# Reading a nanobody interface on a PTS EIIB domain

The surface our nanobody covers combines a largely hydrophobic helical face with loops bearing charged and nonpolar side chains. It belongs to a PTS EIIB type-4 domain-containing protein from Bacillota. Every structure and binding outcome here is computed, not measured.

Target: MIMTLRIDERLIHGQVIATWLKSLSISHIIVANDAAAKDEVLQKTLKMVLPPEQKCLMKGVEDAIRILRDPRCDDMRILLVTANPADAYSLVKSVKGIPEVNLANYGSITKAKVQGKVTVSGMVYLDSEDIEATNALIGTGIPVFTQKTPSDPKKKLTHIS

Starting nanobody: QVQLVESGGGLVQAGGSLRLSCAASGATSAILLMTWFRQAPGKEREFVAAVLWDDPGTTYLPSVKGRFTISRDNAKNTVYLQMSSLKPEDTAVYYCGGKVINSRRPGEFIDYWGQGTQVTVSS

The predicted pose of the binder on its target:
């Protein structure tokens, strides 16, 4: 089953993701990102920051949706990762059983400038397009929050004006 | 826009060492992955090494693992390739490449390339 959907523009962020893997007893990481799915060097290099035994699949968004609809996922503990709010929305609309979304790290490296973005947290910056995608995600009724580590409180997000 | 400039190439005898540098400028905060590739005359460009910009993850071409070390200094926006135990087959033009996540450039895995620096290993 999917334990959480994490939005992280770096996809796999070594020290932080390791803490989440332990806290949620994750058996499989599934990365849903079209660019990463095509880049073997990136995939190999990202996986080097994971424990050697950690299972990790890096797939395009459509392929990830197909995999996540397979009943064999019910016996897994899945950390679902994507790089942006728009892809998170696509996943939430297409995949049953996503319990929550952690908007964990986004906006500092995606697009060239942070100037003029709304600051949601020290790790999350949204331009107008990203606000629309994030509000669409919130509008599905799924809990959307920011949380740096498993021991930190969840900061629930509501509609961003 | 990211600009990449390689330096440190040259002529060296087999068994010798060189350190290549790649200075990045422009919108460098957008970089997720920095790479080295090489191209020998008449051959296709070949992957050599990669490092994550903000994590310790690295990957190497098997034939250079243990001889080459990729590293970075984010304060200087610079990536290095320390080459040791050089062999004549390491002779090539070495290219620095940068990858951004969420790139919308179709068909490209490396978004920015440097001009290259020549490495020549004599026997």
């Amino acid at each position: 089953m999917i334990m959480t959907l994490r939005i992280d523009e770096r996809l796999i962020h070594g020290q932080v993701i390791a803490t989440w893997l332990k806290s949620l007893s994750i058996s499989h990481i599934i990365v849903a990102n079209d660019a990463a799915a095509k880049d073997e060097v990136l995939q190999k290099t990202l996986k080097m920051v994971l424990p050697p035994e950690q299972k990790c699949l890096m797939k395009g968004v459509e392929d990830a949706i197909r995999i996540l609809r397979d009943p064999r996922c019910d016996d897994m503990r899945i950390l679902l990762v994507t790089a942006n709010p728009a892809d998170a929305y696509s996943l939430v609309k297409s995949v049953k059983g996503i319990p929550e979304v952690n908007l964990a790290n986004y906006g500092s490296i995606t697009k060239a400038k942070v100037q003029g973005k709304v600051t949601v947290s020290g790790m999350v910056y949204l331009d107008s397009e990203d606000i629309e995608a994030t509000n669409a995600l919130i509008g599905t009724g799924i809990p959307v929050f920011t949380q740096k580590t498993p021991s930190d409180p969840k900061k629930k997000l509501t509609h961003i004006s | 826009q990211v600009q990449l400039v390689e330096s440190g190439g040259g002529l060296v005898q087999a068994g010798g060492s060189l350190r290549l540098s790649c200075a990045a400028s422009g919108a460098t905060s957008a970089i997720l992955l920095m790479t080295w590739f090489r191209q020998a005359p008449g051959k296709e460009r070949e992957f050599v090494a990669a490092v994550l910009w903000d994590d310790p993850g690295t990957t190497y071409l098997p034939s250079v693992k243990g001889r080459f070390t990729i590293s970075r200094d984010n304060a200087k926006n610079t990536v290095y390739l320390q080459m040791s135990s050089l062999k004549p087959e390491d002779t090539a033009v070495y290219y620095c490449g940068g990858k951004v996540i969420n790139s919308r450039r179709p068909g490209e895995f490396i978004d920015y390339w440097g001009q290259g620096t020549q490495v020549t290993v004599s026997s």

Numbering is sequential along each chain, not by an antibody scheme. Mutations are always in the binder, and each candidate is built on and compared with the current lead, initially the starting nanobody.

## 1. L33M/L52Y

Problem: Binder L33 in CDR1 rests against target T45, and L52 in CDR2 against target T45 and L46. Could L33M/L52Y weaken the interaction?

Solution: Unlikely; predicted binding stays similar, and the lead stands. The pose shifts: M33 has no lasting contact, while Y52 meets target T45 and V49 and hydrogen-bonds to the T45 backbone. Binder I31, L32 and D55 gain contacts, but K99 loses its salt bridge to target D39, so gains and losses may cancel.

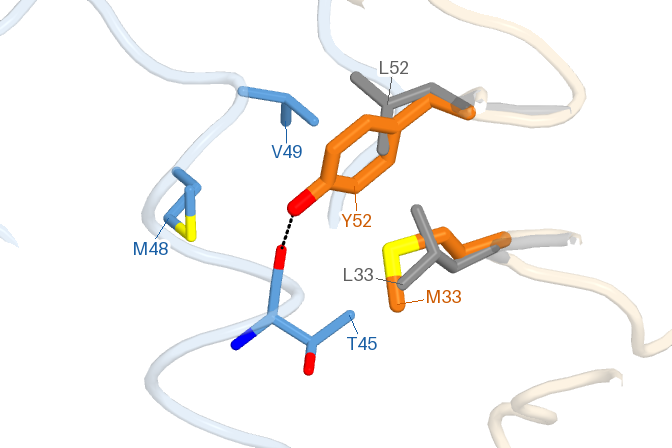
L33M/L52Y near target T45, M48 and V49, with the old binder overlaid on the new pose, old side chains gray, new ones orange and target residues blue. Only one of the repeated predictions is pictured each time, with dashes for its possible hydrogen bonds; the description keeps to bonds found in a majority of the models.

## 2. A30G/D55E

Problem: Binder A30 in CDR1 grazes target I109, and D55 in CDR2 hydrogen-bonds to the backbone of target G14. Is A30G/D55E worth making?

Solution: Probably not; predicted binding falls sharply, and no reliable pose emerges. Glycine may loosen the loop, or the longer glutamate may overshoot its partner.

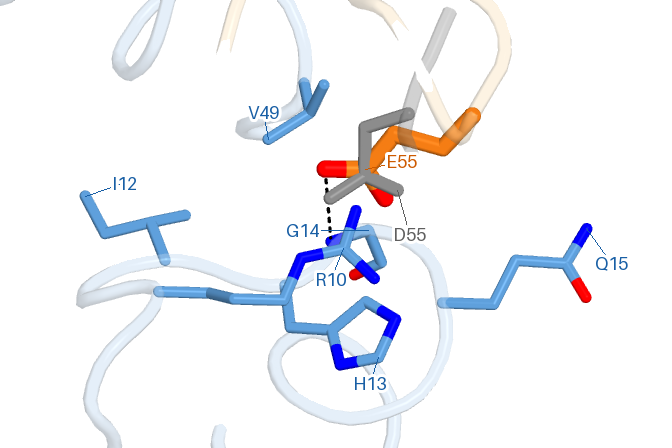
D55E beside target R10, G14 and Q15.

## 3. I101N

Problem: Binder I101 in CDR3 lies against target I109. Can you tell me whether I101N makes a weaker binder?

Solution: Yes, much weaker by prediction, with no dependable placement. Polar asparagine is probably a poor partner for the target's hydrophobic isoleucine.

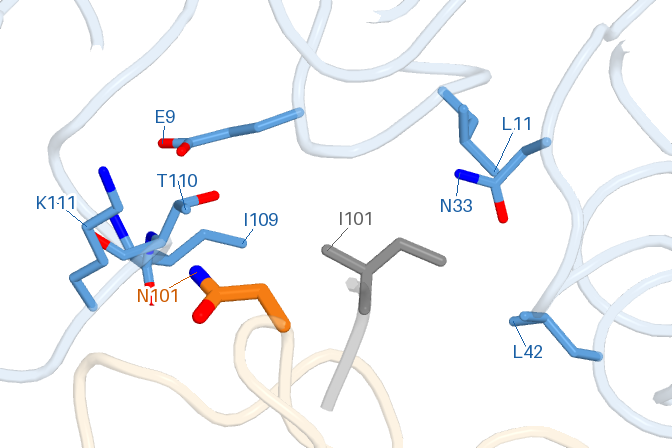
I101N overlaid on the earlier pose, near target E9, L11 and I109.

## 4. L32M/G57F

Problem: Binder L32 in CDR1 packs against target L42, while G57 in CDR2 skims target T45, M48 and V49. L32M/G57F: keep or toss?

Solution: Toss; modelled binding worsens greatly, and the pose is uncertain. Phenylalanine may crowd the helix, or methionine may fit less snugly than leucine; we cannot separate the two.

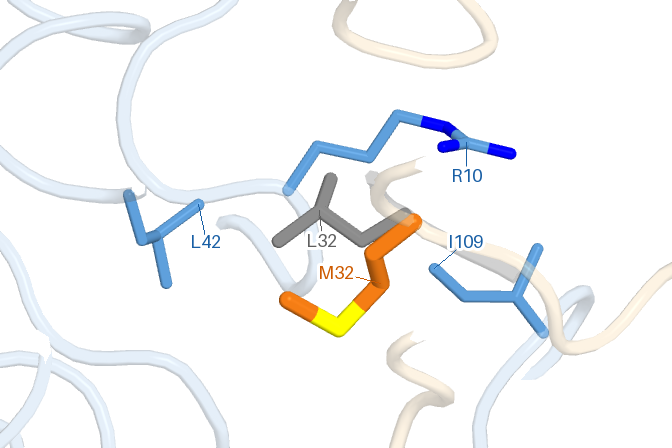
L32M overlaid on the earlier pose, near target R10, L42 and I109.

## 5. I31Q/L33Q

Problem: In CDR1, binder I31 brushes target R10, and L33 leans on target T45. Could I31Q/L33Q weaken the interaction?

Solution: Yes, a large loss is predicted, with no convincing pose. Two polar amides may strip the loop of useful hydrophobic surface, though either mutation could be responsible.

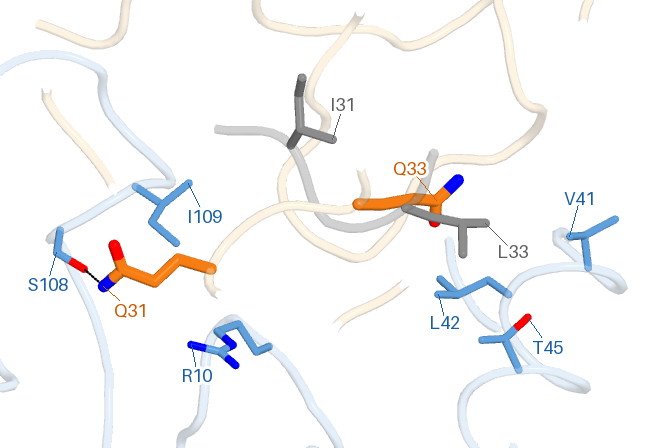
I31Q/L33Q near target R10, L42 and T45.

## 6. L52Y

Problem: Return to binder L52, seated on target T45 and L46. Is L52Y worth making by itself?

Solution: Probably not; predicted binding drops steeply, and the binder finds no clear position. Since candidate 1 tolerates this tyrosine, its bulk may fit only when L33M accompanies it and the pose shifts.

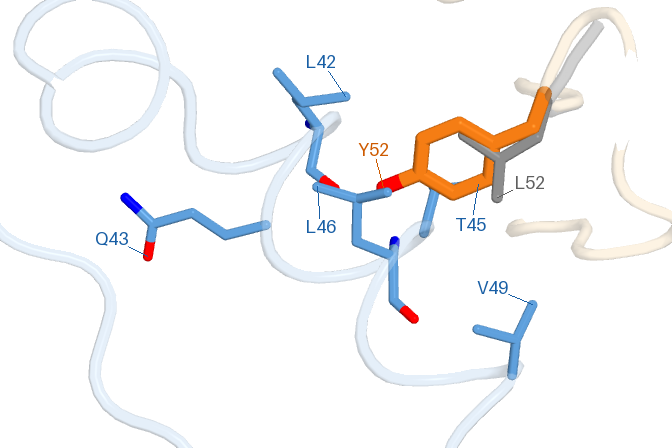
L52Y overlaid on the earlier pose, near target T45, L46 and V49.

## 7. T58S

Problem: Binder T58 in CDR2 only grazes target T45 and M48. Would you say T58S makes a weaker binder?

Solution: Yes, it is predicted to be weaker, and its pose is unreliable. Such light contacts do not explain the loss; perhaps threonine's branching supports the loop's shape.

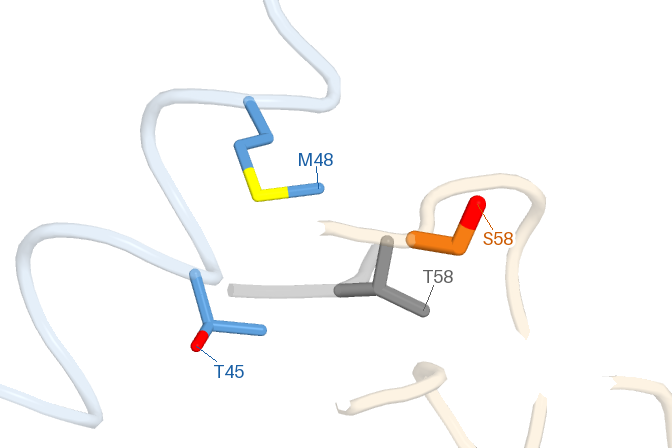
T58S beside target T45 and M48.

## 8. D54Y

Problem: Binder D54 in CDR2 forms a salt bridge with target R10. D54Y: keep or toss?

Solution: Keep; predicted binding improves, and this becomes the current lead. Y54 packs against R10, binder S29 gains a hydrogen bond to the target I109 backbone, and binder I101 reaches target E9. An aromatic ring can lie along arginine, which may be worth more than an exposed charge pair.

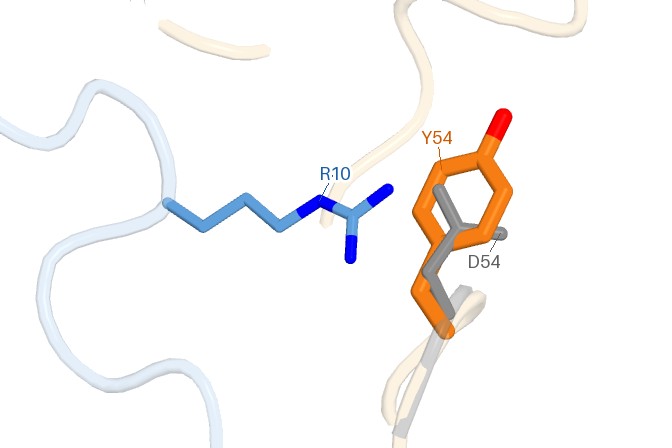
D54Y beside target R10.

## 9. A30S

Problem: In the current lead, binder A30 rests on target I109. Could A30S weaken the interaction?

Solution: Unlikely; modelled binding is about the same, so the lead stays. S30 touches I109 only lightly, suggesting that this packing contributes little.

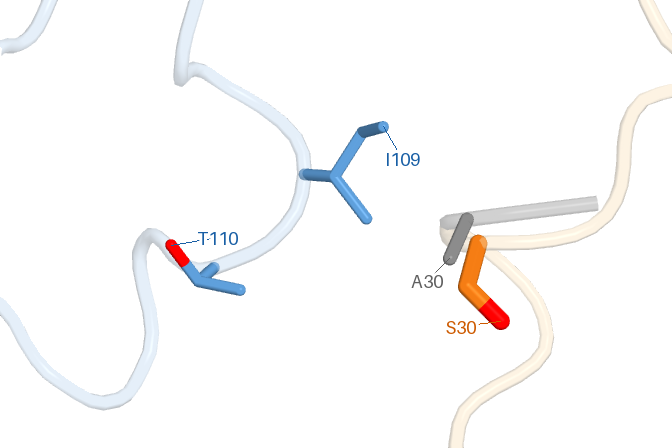
A30S near target I109 and T110.

## 10. A30S/D55G

Problem: Binder A30 meets target I109, while D55 hydrogen-bonds to the target G14 backbone and packs against V49. Is A30S/D55G worth making?

Solution: Probably not; a large fall in binding is predicted. S30 skims I109, G55 holds no steady contact, and binder S29 loses its hydrogen bond. Because A30S alone is neutral, the likely cause is removing the aspartate that anchors CDR2.

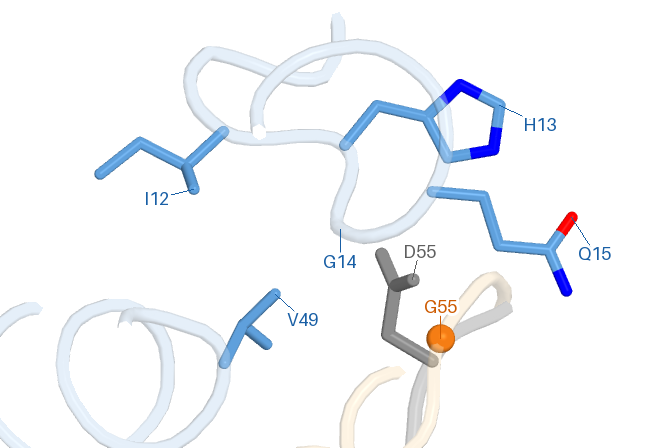
D55G near target G14, Q15 and V49.

## 11. A50I/F109K

Problem: Binder A50 in CDR2 brushes target V41 and T45, and binder F109 in CDR3 lies against target K38 and D39. Can you tell me whether A50I/F109K makes a weaker binder?

Solution: Yes, far weaker in the model, with no trustworthy pose. Isoleucine may be too bulky, or lysine may forfeit the ring's packing and repel K38.

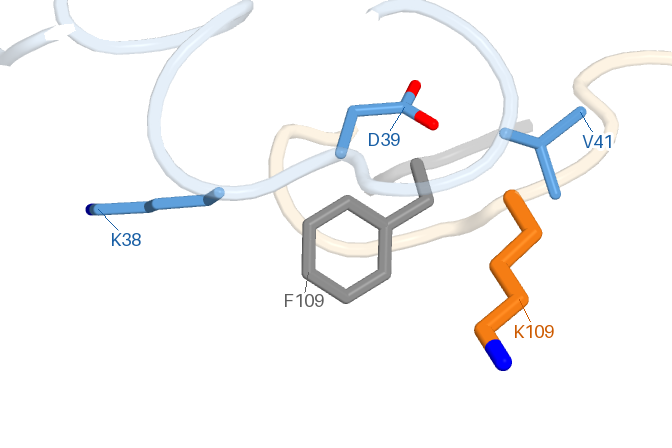
F109K beside target K38, D39 and V41.

## 12. L52Q

Problem: Binder L52 still covers target T45 and L46. L52Q: keep or toss?

Solution: Toss; predicted binding is much worse, and the placement is uncertain. Together with L52Y, this suggests that the present pose needs a compact, nonpolar side chain here.

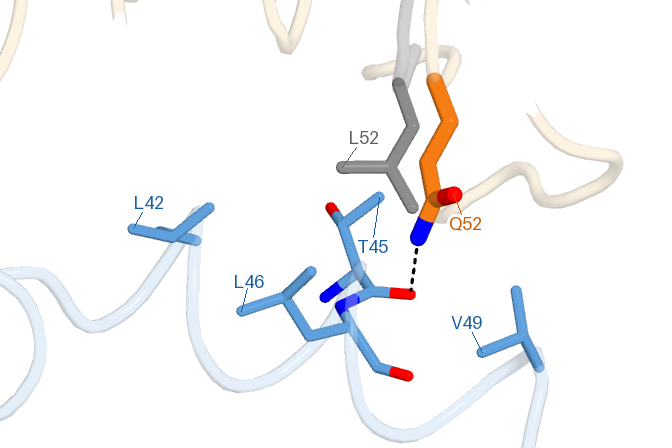
L52Q near target T45, L46 and V49.

## 13. A30S/N102S

Problem: Binder A30 sits on target I109, and N102 in CDR3 just reaches target A83. Could A30S/N102S weaken the interaction?

Solution: Unlikely; a large gain is predicted, making this the current lead. S30 grazes target I109 and T110, and S102 has no lasting contact. However, binder S103 now meets target T110, while binder P106 packs on target Y106 and hydrogen-bonds through its backbone to target N84. Binder K99, I101 and F109 lose packing on target L42, E9 and D39, respectively. With A30S neutral alone, N102S probably lets CDR3 resettle, though it may need its partner.

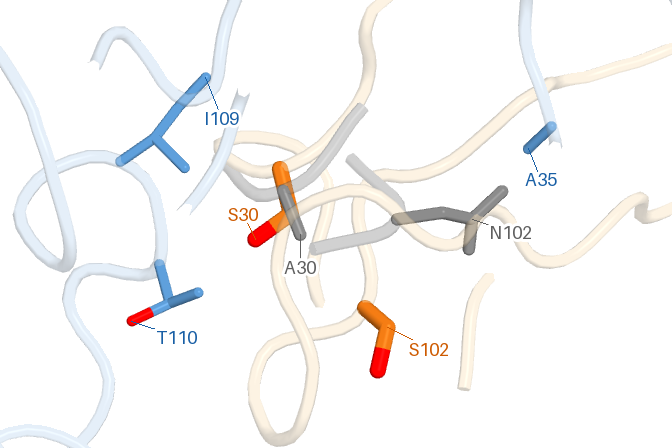
A30S/N102S near target A35, I109 and T110.

## 14. F109S

Problem: Binder F109 now packs against target A35 and L42. Is F109S worth making?

Solution: Probably not; binding is predicted to fall. S109 scarcely reaches A35. Binder K99 gains packing on target D39, but P106 loses both new contacts and D55 leaves target V49. The ring probably braces CDR3 against the helical face.

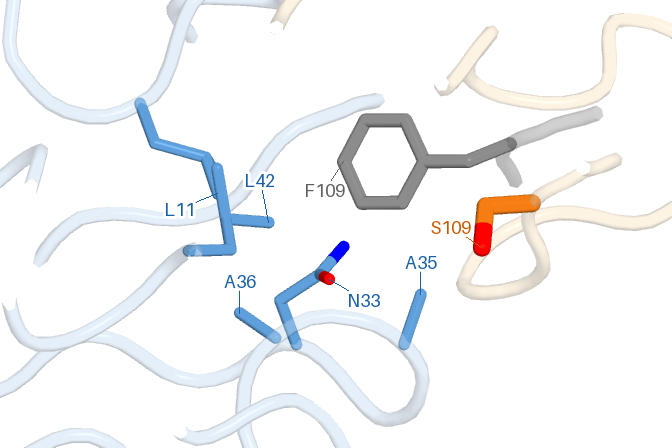
F109S near target A35, A36 and L42.

## 15. T59E

Problem: Binder T59 in CDR2 packs against target K44 and hydrogen-bonds to both the side chain and backbone of target T45. Would you say T59E makes a weaker binder?

Solution: Yes, weaker by prediction. E59 keeps the K44 packing but loses both hydrogen bonds and forms no salt bridge. Threonine's short reach and hydroxyl seem to matter more than an opposite charge.

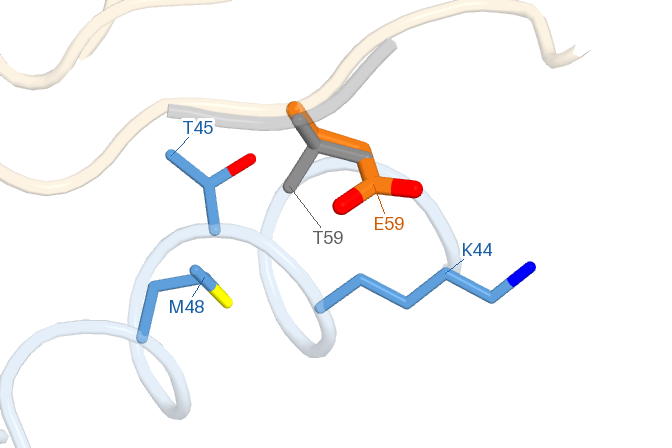
T59E beside target K44, T45 and M48.

## What this target wants

The best design is candidate 13, carrying A30S/D54Y/N102S. It has a confidently modelled interface and is predicted to bind far better than the start.

Final nanobody: QVQLVESGGGLVQAGGSLRLSCAASGATSSILLMTWFRQAPGKEREFVAAVLWYDPGTTYLPSVKGRFTISRDNAKNTVYLQMSSLKPEDTAVYYCGGKVISSRRPGEFIDYWGQGTQVTVSS

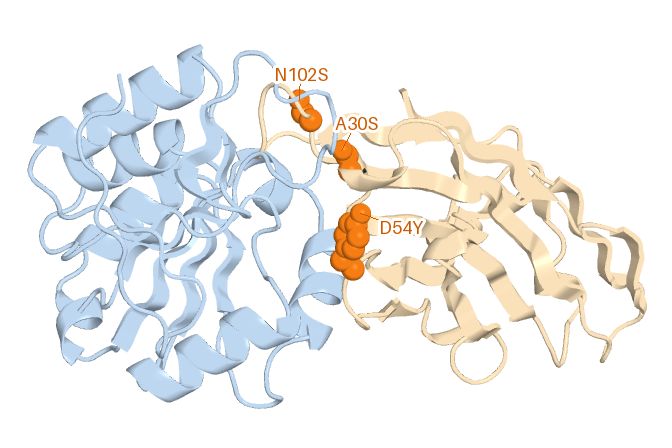
The whole final complex, with the target pale blue, the binder pale orange and the mutated side chains as orange spheres.

The predictions favor hydrophobic cover for target A35, V41, L42, T45 and L46, supplied by binder L32, L33, F47, L52 and F109. They also favor keeping binder I101 nonpolar.

Around that core, they favor precise polar contacts: binder T59 with target T45, K99 with target D39, and D55 with the target G14 backbone. In the final model, binder Y54 packs on target R10 and I109 while D55 supplies the salt bridge to R10. Serine at binder 102, tested only alongside S30, appears to help CDR3 reach target N84, Y106 and T110.

The predictions argue against polar replacements at binder 52, 101 and 109, tyrosine at 52 on its own, and giving up D55, T58 or T59.